Interviewer: The target is bacterial uS7, a protein of the small ribosomal subunit. Where does the binder sit on it?

Designer: Across several helices and neighbouring strands, where hydrophobic patches lie among positively charged side chains. All structures and outcomes here are computed predictions, not measurements, and real binding may differ.

Interviewer: The target sequence is: MPRKGHVRKRETQPDTKFGNTVLTKFINKVMLDGKKSTAESIVYEALDKAGEKLGVQAVEVFEKAMENVKPLVEVRSRRVGGATYQVPVEVAPARAQALAIRWIINFSRGKKGMPMADRLSREFIDAYKGEGSSMKKREDTHKMAEANRAFAHYRW

The starting minibinder, 63 residues long, is: GKEEEKIIKRIKELIEEHAEFLDEMEKKYGGDYVKNFEKVDKEDNIYKKKILKLFEELKKLEQ

Modelled complex:
Amino acid sequence: MPRKGHVRKRETQPDTKFGNTVLTKFINKVMLDGKKSTAESIVYEALDKAGEKLGVQAVEVFEKAMENVKPLVEVRSRRVGGATYQVPVEVAPARAQALAIRWIINFSRGKKGMPMADRLSREFIDAYKGEGSSMKKREDTHKMAEANRAFAHYRW
Amino acid sequence: GKEEEKIIKRIKELIEEHAEFLDEMEKKYGGDYVKNFEKVDKEDNIYKKKILKLFEELKKLEQ
Repeated sequence: MPRKGHVRKRETQPDTKFGNTVLTKFINKVMLDGKKSTAESIVYEALDKAGEKLGVQAVEVFEKAMENVKPLVEVRSRRVGGATYQVPVEVAPARAQALAIRWIINFSRGKKGMPMADRLSREFIDAYKGEGSSMKKREDTHKMAEANRAFAHYRW
Repeated sequence: GKEEEKIIKRIKELIEEHAEFLDEMEKKYGGDYVKNFEKVDKEDNIYKKKILKLFEELKKLEQ
């Protein structure tokens, strides 16, 4: 795509197995040391295992897990006159996607004593069901936003 | 009362510390956290949990 502005955005290709652009972004974030083919194998194995256990298509596991984990609101810090406040803000779609990817990968890596494909598979299964560490992170993010909204109310 | 004021002060301190931590992580790593992704999220979560706990304590005192 030709560019005429001062910011150039690289187009993300669909993944080679399911044709899903978001899954490509997920695979790229799993990748370490530039080993994309290894990351692809790990992610595809994880989704295939999760799909088999859940009785659904592997790509459906990914899509539902992502949709479940995406946060709707978060807090951002804002400095006013030397004081710092937390402000509830709605999460833009692109950021919600990035956060969901980040959380699923991070919590999967925290699972010790098994191959990465198994770590991801377990986190995908849990997220698909609306459970697990990624879902708890989403819930805590929302709780922080609600607490800050309520806190402002009770101070007056 | 005095208990509420202590909790409010602690919440404000943690909010400032949390904001400073996030500023340092953005400065150090920018938008690419791949190498330190887990550590940043872990510390971020610790701050948020501490702040949430204090919000709940404050709410109980205001009942």

How do they meet?

Designer: The binder's first helix reaches the target's strands and Phe151. Its second runs from target Arg102 past Met144 to Tyr154. This design is our initial baseline, and any round that improves on the baseline replaces it.

Interviewer: Is the D23I variant a stronger binder?

Designer: Yes, it is predicted to be much stronger. In the binder's first helix, Asp23 forms a salt bridge with target Arg79. Isoleucine instead rests against target Ser77, while binder Glu20 takes over the bridge and binder Lys12 gains a hydrogen bond to the backbone of target Tyr154. The design seems to gain packing here without sacrificing the charge pair. D23I enters the baseline.

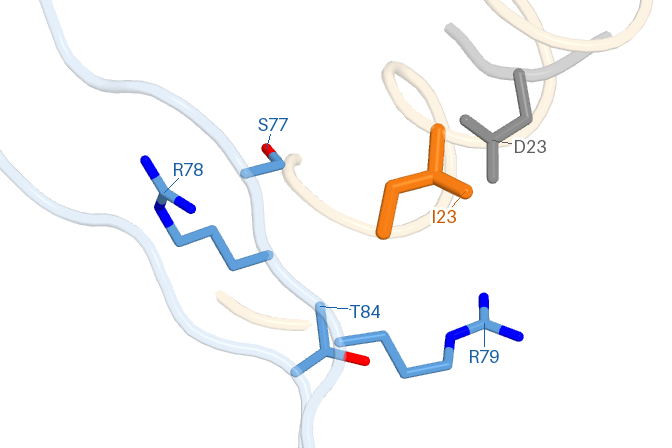
D23I near target Ser77 and Arg79, with the old side chain gray, the new one orange and target residues blue. In every panel, a dashed line is a polar contact in that particular model; the description keeps to bonds found in a majority of the models.

Interviewer: Assume K49Y is introduced. Is binding predicted to drop?

Designer: Yes, it is predicted to drop. Neither lysine nor tyrosine at this second-helix position keeps a steady contact with the target. Binder Lys12 loses its hydrogen bond some distance away, but the local contacts don't explain why. Lys49 stays.

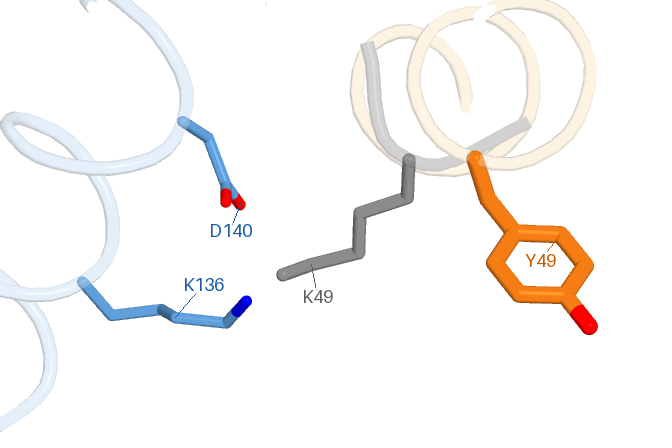
K49Y with target Lys136 and Asp140.

Interviewer: Would F37D+F55K hurt the binder's grip?

Designer: Yes, it should weaken binding severely. In the baseline's second helix, Phe37 lies against target Asn106, and Phe55 against target Ala147 and Phe151. With both rings replaced by charges, the binder cannot be placed reliably. Lost hydrophobic packing is the likely cause, though neither substitution can be singled out.

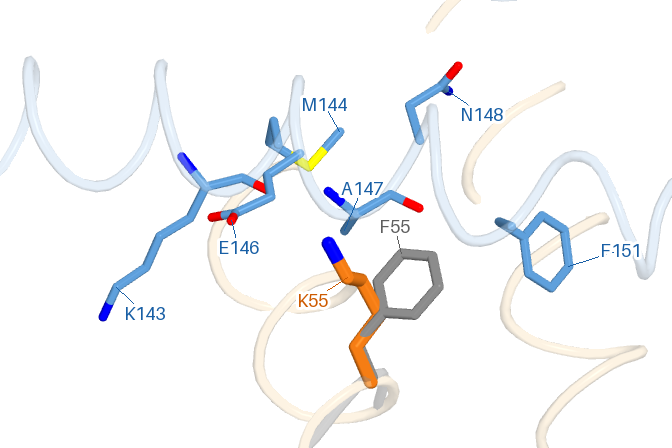
F55K laid onto the baseline's pose, near target Ala147 and Phe151.

Interviewer: Does I8V+K12F make a stronger binder?

Designer: No, a far weaker one is predicted. Both first-helix residues normally touch target Phe151 and Tyr154. Valine shortens one side chain, and phenylalanine cannot supply the lysine's hydrogen bond. Either could matter, but the variant's position on the target is too uncertain to tell.

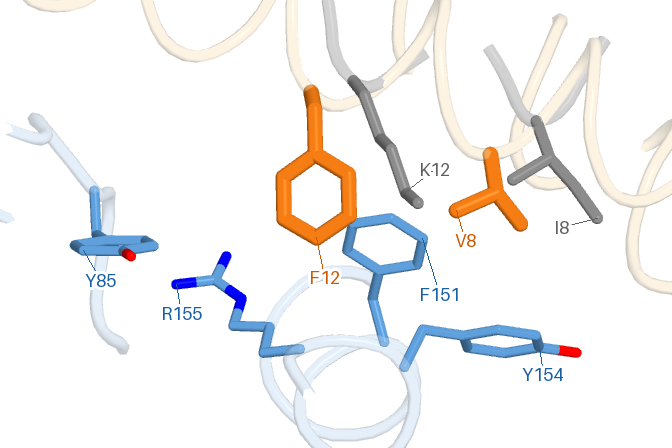
I8V+K12F with target Tyr85, Phe151, Tyr154 and Arg155.

Interviewer: Suppose E20Y+F55W is introduced. Does predicted binding fall?

Designer: No, it stays about level. Binder Tyr20 only grazes target Arg79 and Thr84, giving up the glutamate's salt bridge and hydrogen bond. The larger binder Trp55 keeps the old packing and adds target Ala150 and Tyr154. A loss and a gain may cancel, and the baseline is unchanged.

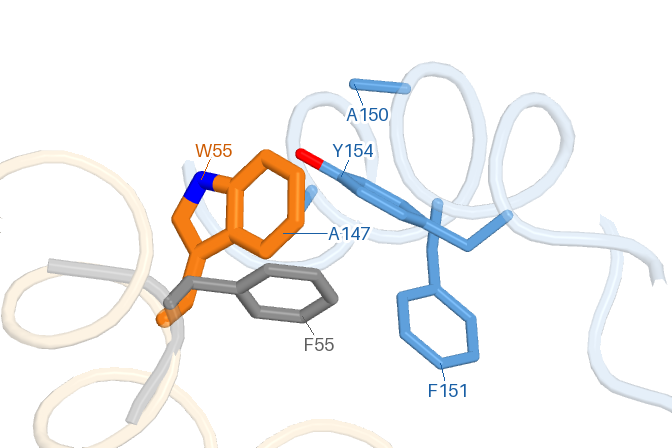
F55W with target Ala147, Ala150, Phe151 and Tyr154.

Interviewer: Would I8F loosen the binder's hold?

Designer: Yes, weaker binding is expected. Like isoleucine, the ring touches target Phe151 and Tyr154, and it also reaches Arg155. But binder Lys12, one helical turn away, loses both its packing and its hydrogen bond. The extra bulk probably displaces a useful neighbour, so Ile8 stays.

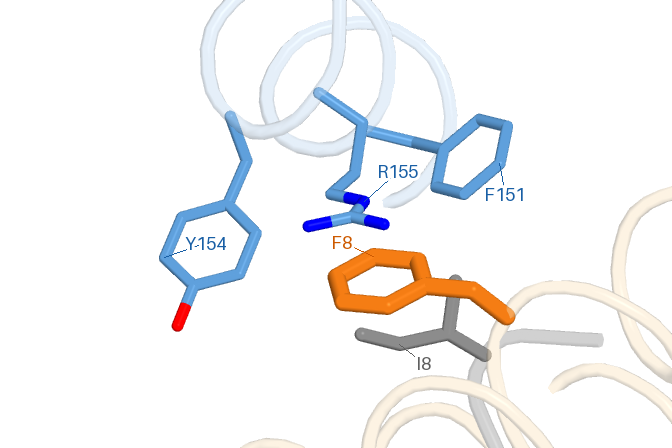
I8F with target Phe151, Tyr154 and Arg155.

Interviewer: Is A19R+E38I a stronger binder?

Designer: No, it is modelled as far weaker. In the baseline, Ala19 sits against target Gln86 and Glu38 against target Asn106, whereas the variant has no dependable placement. Arginine may be too large for the alanine's space, although the substitution at 38 could also be responsible.

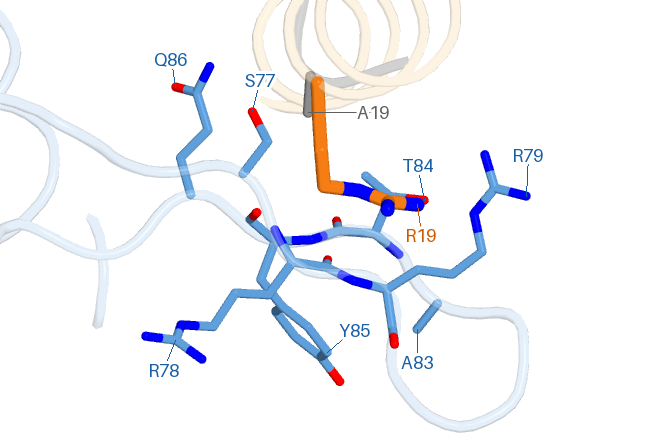
A19R laid onto the baseline's pose, near target Ser77, Thr84 and Gln86.

Interviewer: Assume D44N is made. Is binding expected to drop?

Designer: Yes, a steep drop is predicted. Asp44, in the binder's second helix, forms a salt bridge with target Lys137, which asparagine hardly contacts. The two side chains are nearly the same size, so the negative charge appears to be what counts. Asp44 is retained.

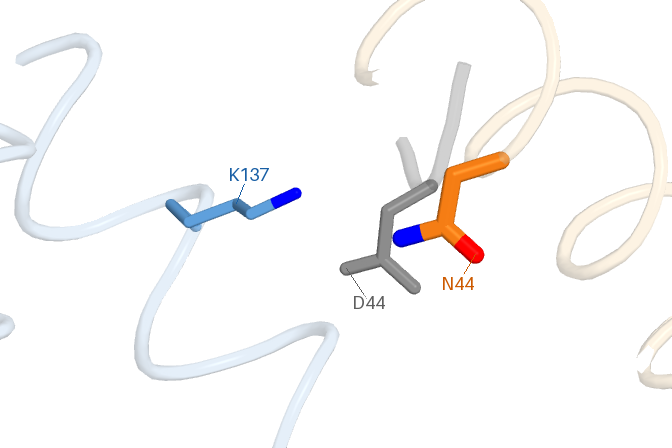
D44N with target Lys137.

Interviewer: Would A19V+D44T hurt the grip?

Designer: Yes, predicted binding is much weaker, with no trustworthy bound arrangement. Valine adds bulk beside target Gln86, and threonine removes the charge facing target Lys137. The previous round suggests that losing this charge could suffice, so we learn little about valine.

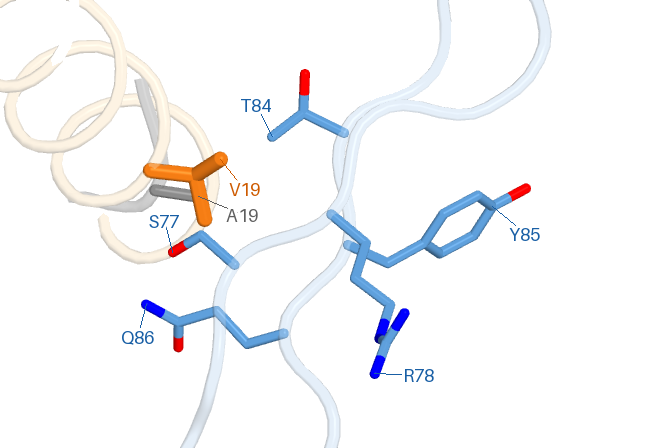
A19V laid onto the baseline's pose, near target Thr84, Tyr85 and Gln86.

Interviewer: Does E4K+N45K bind more strongly?

Designer: Yes, it is predicted to. Binder position 4 has no stable contact before or after, and position 45 merely goes from brushing target Lys137 and Asp140 to brushing Phe107. These contacts don't account for the gain. Both substitutions join D23I in the baseline.

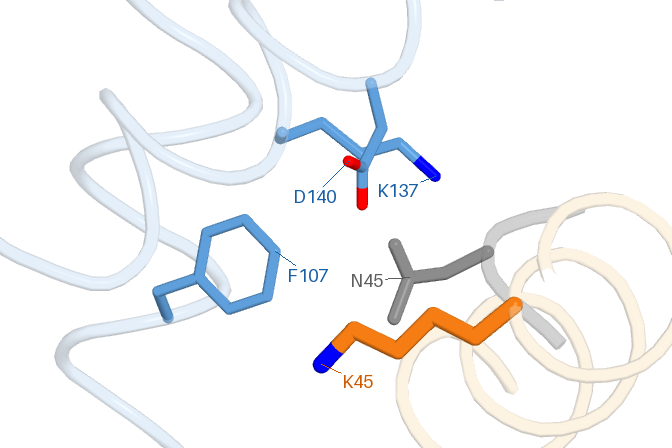
N45K with target Phe107, Lys137 and Asp140.

Interviewer: If V34P is introduced, is binding predicted to drop?

Designer: Yes, sharply. Both residues only skim target Asn106 and Arg109. Proline restricts the backbone and lacks an amide hydrogen, so it may disturb the binder's second helix. Contacts elsewhere rearrange: new hydrogen bonds form, but binder His18 and Glu20 lose theirs to target Gln86 and Thr84. The proline is not kept.

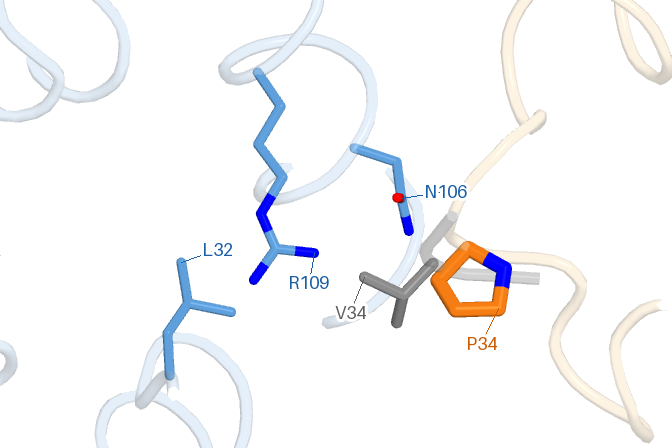
V34P with target Leu32, Asn106 and Arg109.

Interviewer: Would I23D+F37D weaken the binder's hold?

Designer: Yes, a large loss is expected. The aspartates form salt bridges with target Arg79 and Arg102, but packing against target Ser77, Asn106 and Phe107 goes. The binder shifts, and its Glu20 loses the bridge to Arg79. Pairing opposite charges apparently cannot make up for those losses.

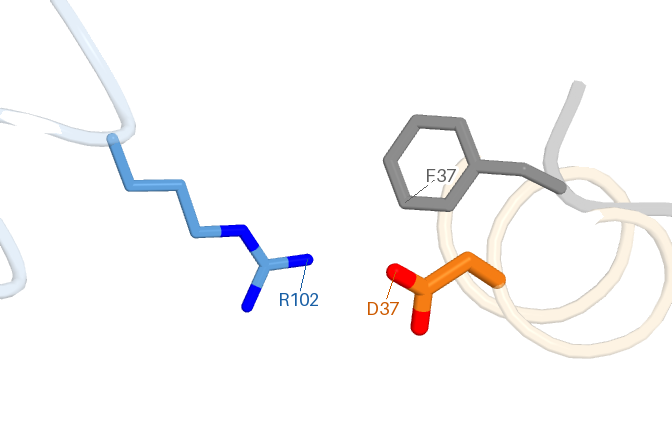
F37D with target Arg102, the baseline binder laid onto the new pose.

Interviewer: Is V34D+K48R a stronger binder?

Designer: Yes, stronger in the prediction. Binder Asp34 makes a hydrogen bond to target Asn106, which valine scarcely reaches. Binder Arg48 keeps the lysine's packing against target Met144 and adds a hydrogen bond to Thr141, though it remains near the like-charged Lys137. Either new bond might explain the gain, and both substitutions enter the baseline.

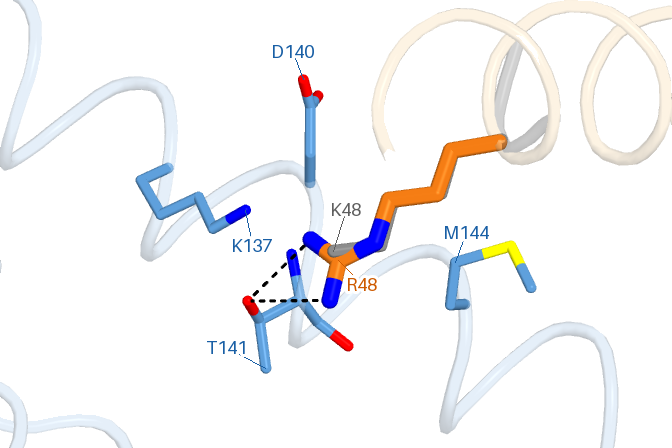
K48R with target Lys137, Thr141 and Met144.

Interviewer: Assume Y33N+D34E is introduced. Does predicted binding decline?

Designer: Yes, by a wide margin. Binder Tyr33 lies against target Arg102, a contact asparagine doesn't maintain. The longer Glu34 trades the hydrogen bond to target Asn106 for packing against Arg109 and a salt bridge with Lys112. Binder Lys12, His18 and Ile23 also lose contacts, suggesting that the new pairings come at the expense of the overall fit.

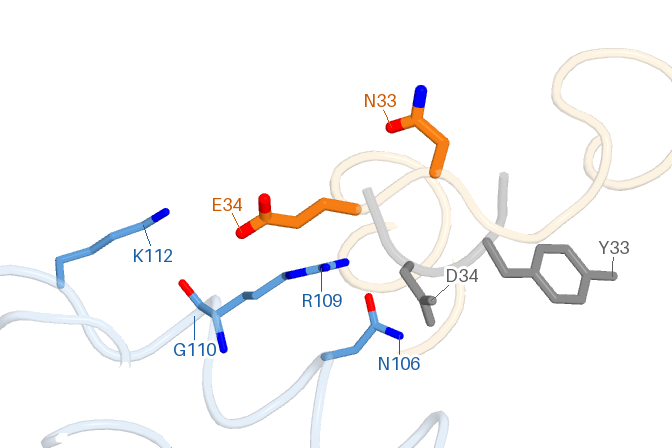
Y33N+D34E with target Asn106, Arg109 and Lys112, the baseline binder laid onto the new pose.

Interviewer: Would H18F+D34K hurt the grip?

Designer: Yes, computed binding weakens greatly. Binder Phe18 touches target Gln86 and Met144 but cannot make the histidine's hydrogen bond to Gln86. Binder Lys34 loses the bond to target Asn106, and binder Arg48 its bond to Thr141. The added hydrophobic contact seems poor compensation, though the two substitutions' effects can't be separated.

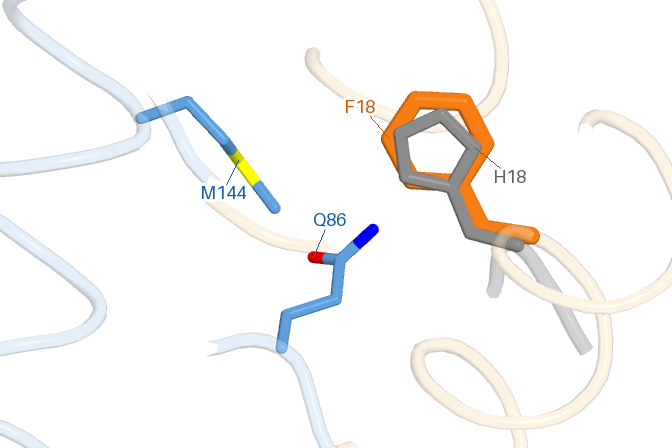
H18F with target Gln86 and Met144.

Interviewer: Is I51A+L58A a tighter binder?

Designer: No, it is predicted to be much weaker. In the second helix, Ala51 still touches target Met144, but Ala58 gives up nearly all the leucine's packing against target Phe151 and Tyr154. Binder Lys12 loses its contacts there too. Larger hydrophobic side chains probably hold this end of the interface together.

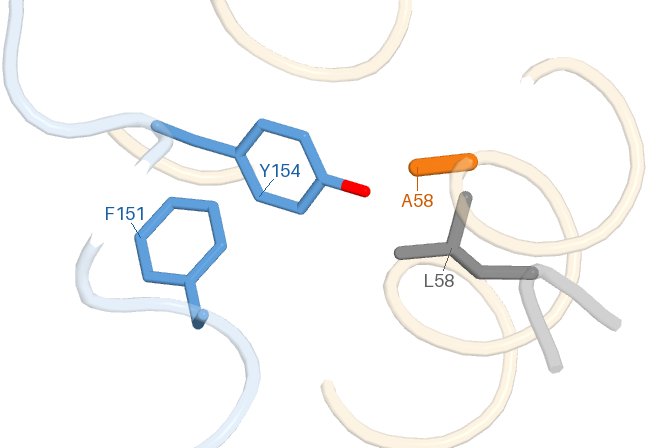
L58A with target Phe151 and Tyr154.

Interviewer: Suppose I15V+F37M is made. Is binding predicted to drop?

Designer: Yes, heavily. In the baseline, Ile15 meets target Tyr85, Gln86 and Phe151, while Phe37 nestles among target Arg102, Trp103, Asn106 and Phe107. Both replacements are hydrophobic, yet no convincing complex emerges. Size and shape seem to matter at one or both positions.

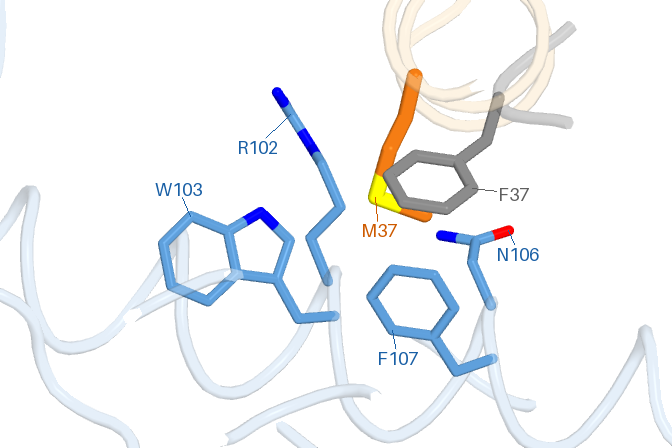
F37M laid onto the baseline's pose, near target Arg102, Trp103, Asn106 and Phe107.

Interviewer: Would E20K loosen the binder's hold?

Designer: Yes, weaker binding is expected. In this baseline, Glu20 only brushes target Arg79 and Thr84, and lysine makes no lasting contact. Binder Glu16 pairs with Arg79, while binder Ile8 and Lys12 come away from target Phe151. Reversing a charge near the arginine may nudge the first helix. Glu20 stays.

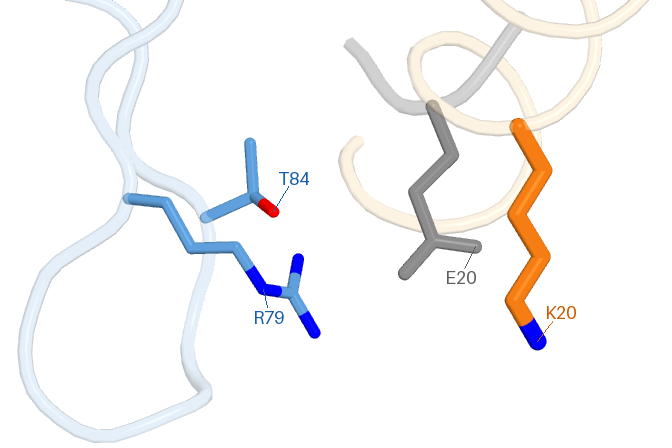
E20K with target Arg79 and Thr84.

Interviewer: Which design comes out best overall?

Designer: The one carrying E4K+D23I+V34D+N45K+K48R. It is predicted to bind far better than the start, with a confidently modelled interface. Its sequence is: GKEKEKIIKRIKELIEEHAEFLIEMEKKYGGDYDKNFEKVDKEDKIYRKKILKLFEELKKLEQ

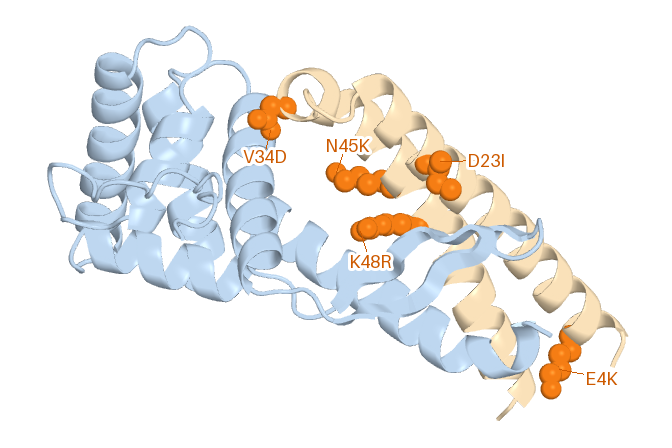
The final complex, with the target pale blue, the binder pale orange and side chains that differ from the start as orange spheres.

Interviewer: So what does this target want from a binder?

Designer: The predictions favor well-fitted hydrophobic packing along both helices. Binder Ile8, Ile11, Ile15, Phe55 and Leu58 gather around target Phe151, and binder Ile51 and Leu52 cover target Met144. At the other end, binder Tyr33 and Phe37 lay their rings against the target helix bearing Arg102. Facing target Ser77, binder position 23 does much better with isoleucine than with aspartate.

They also favor particular polar partners, most clearly a negative charge at binder position 44 for target Lys137. The binder's Lys12, His18, Asp34 and Arg48 supply hydrogen bonds to the target's Tyr154 backbone, Gln86, Asn106 and Thr141 respectively, though no round isolates their individual worth.

On the binder, they argue against a bulky ring at 8, lysine at 20, proline at 34 and tyrosine at 49. Paired substitutions also caution against shrinking the hydrophobic side chains or replacing them with charges. Although this site is rich in arginine and lysine, a new salt bridge looks attractive only when the surrounding packing survives.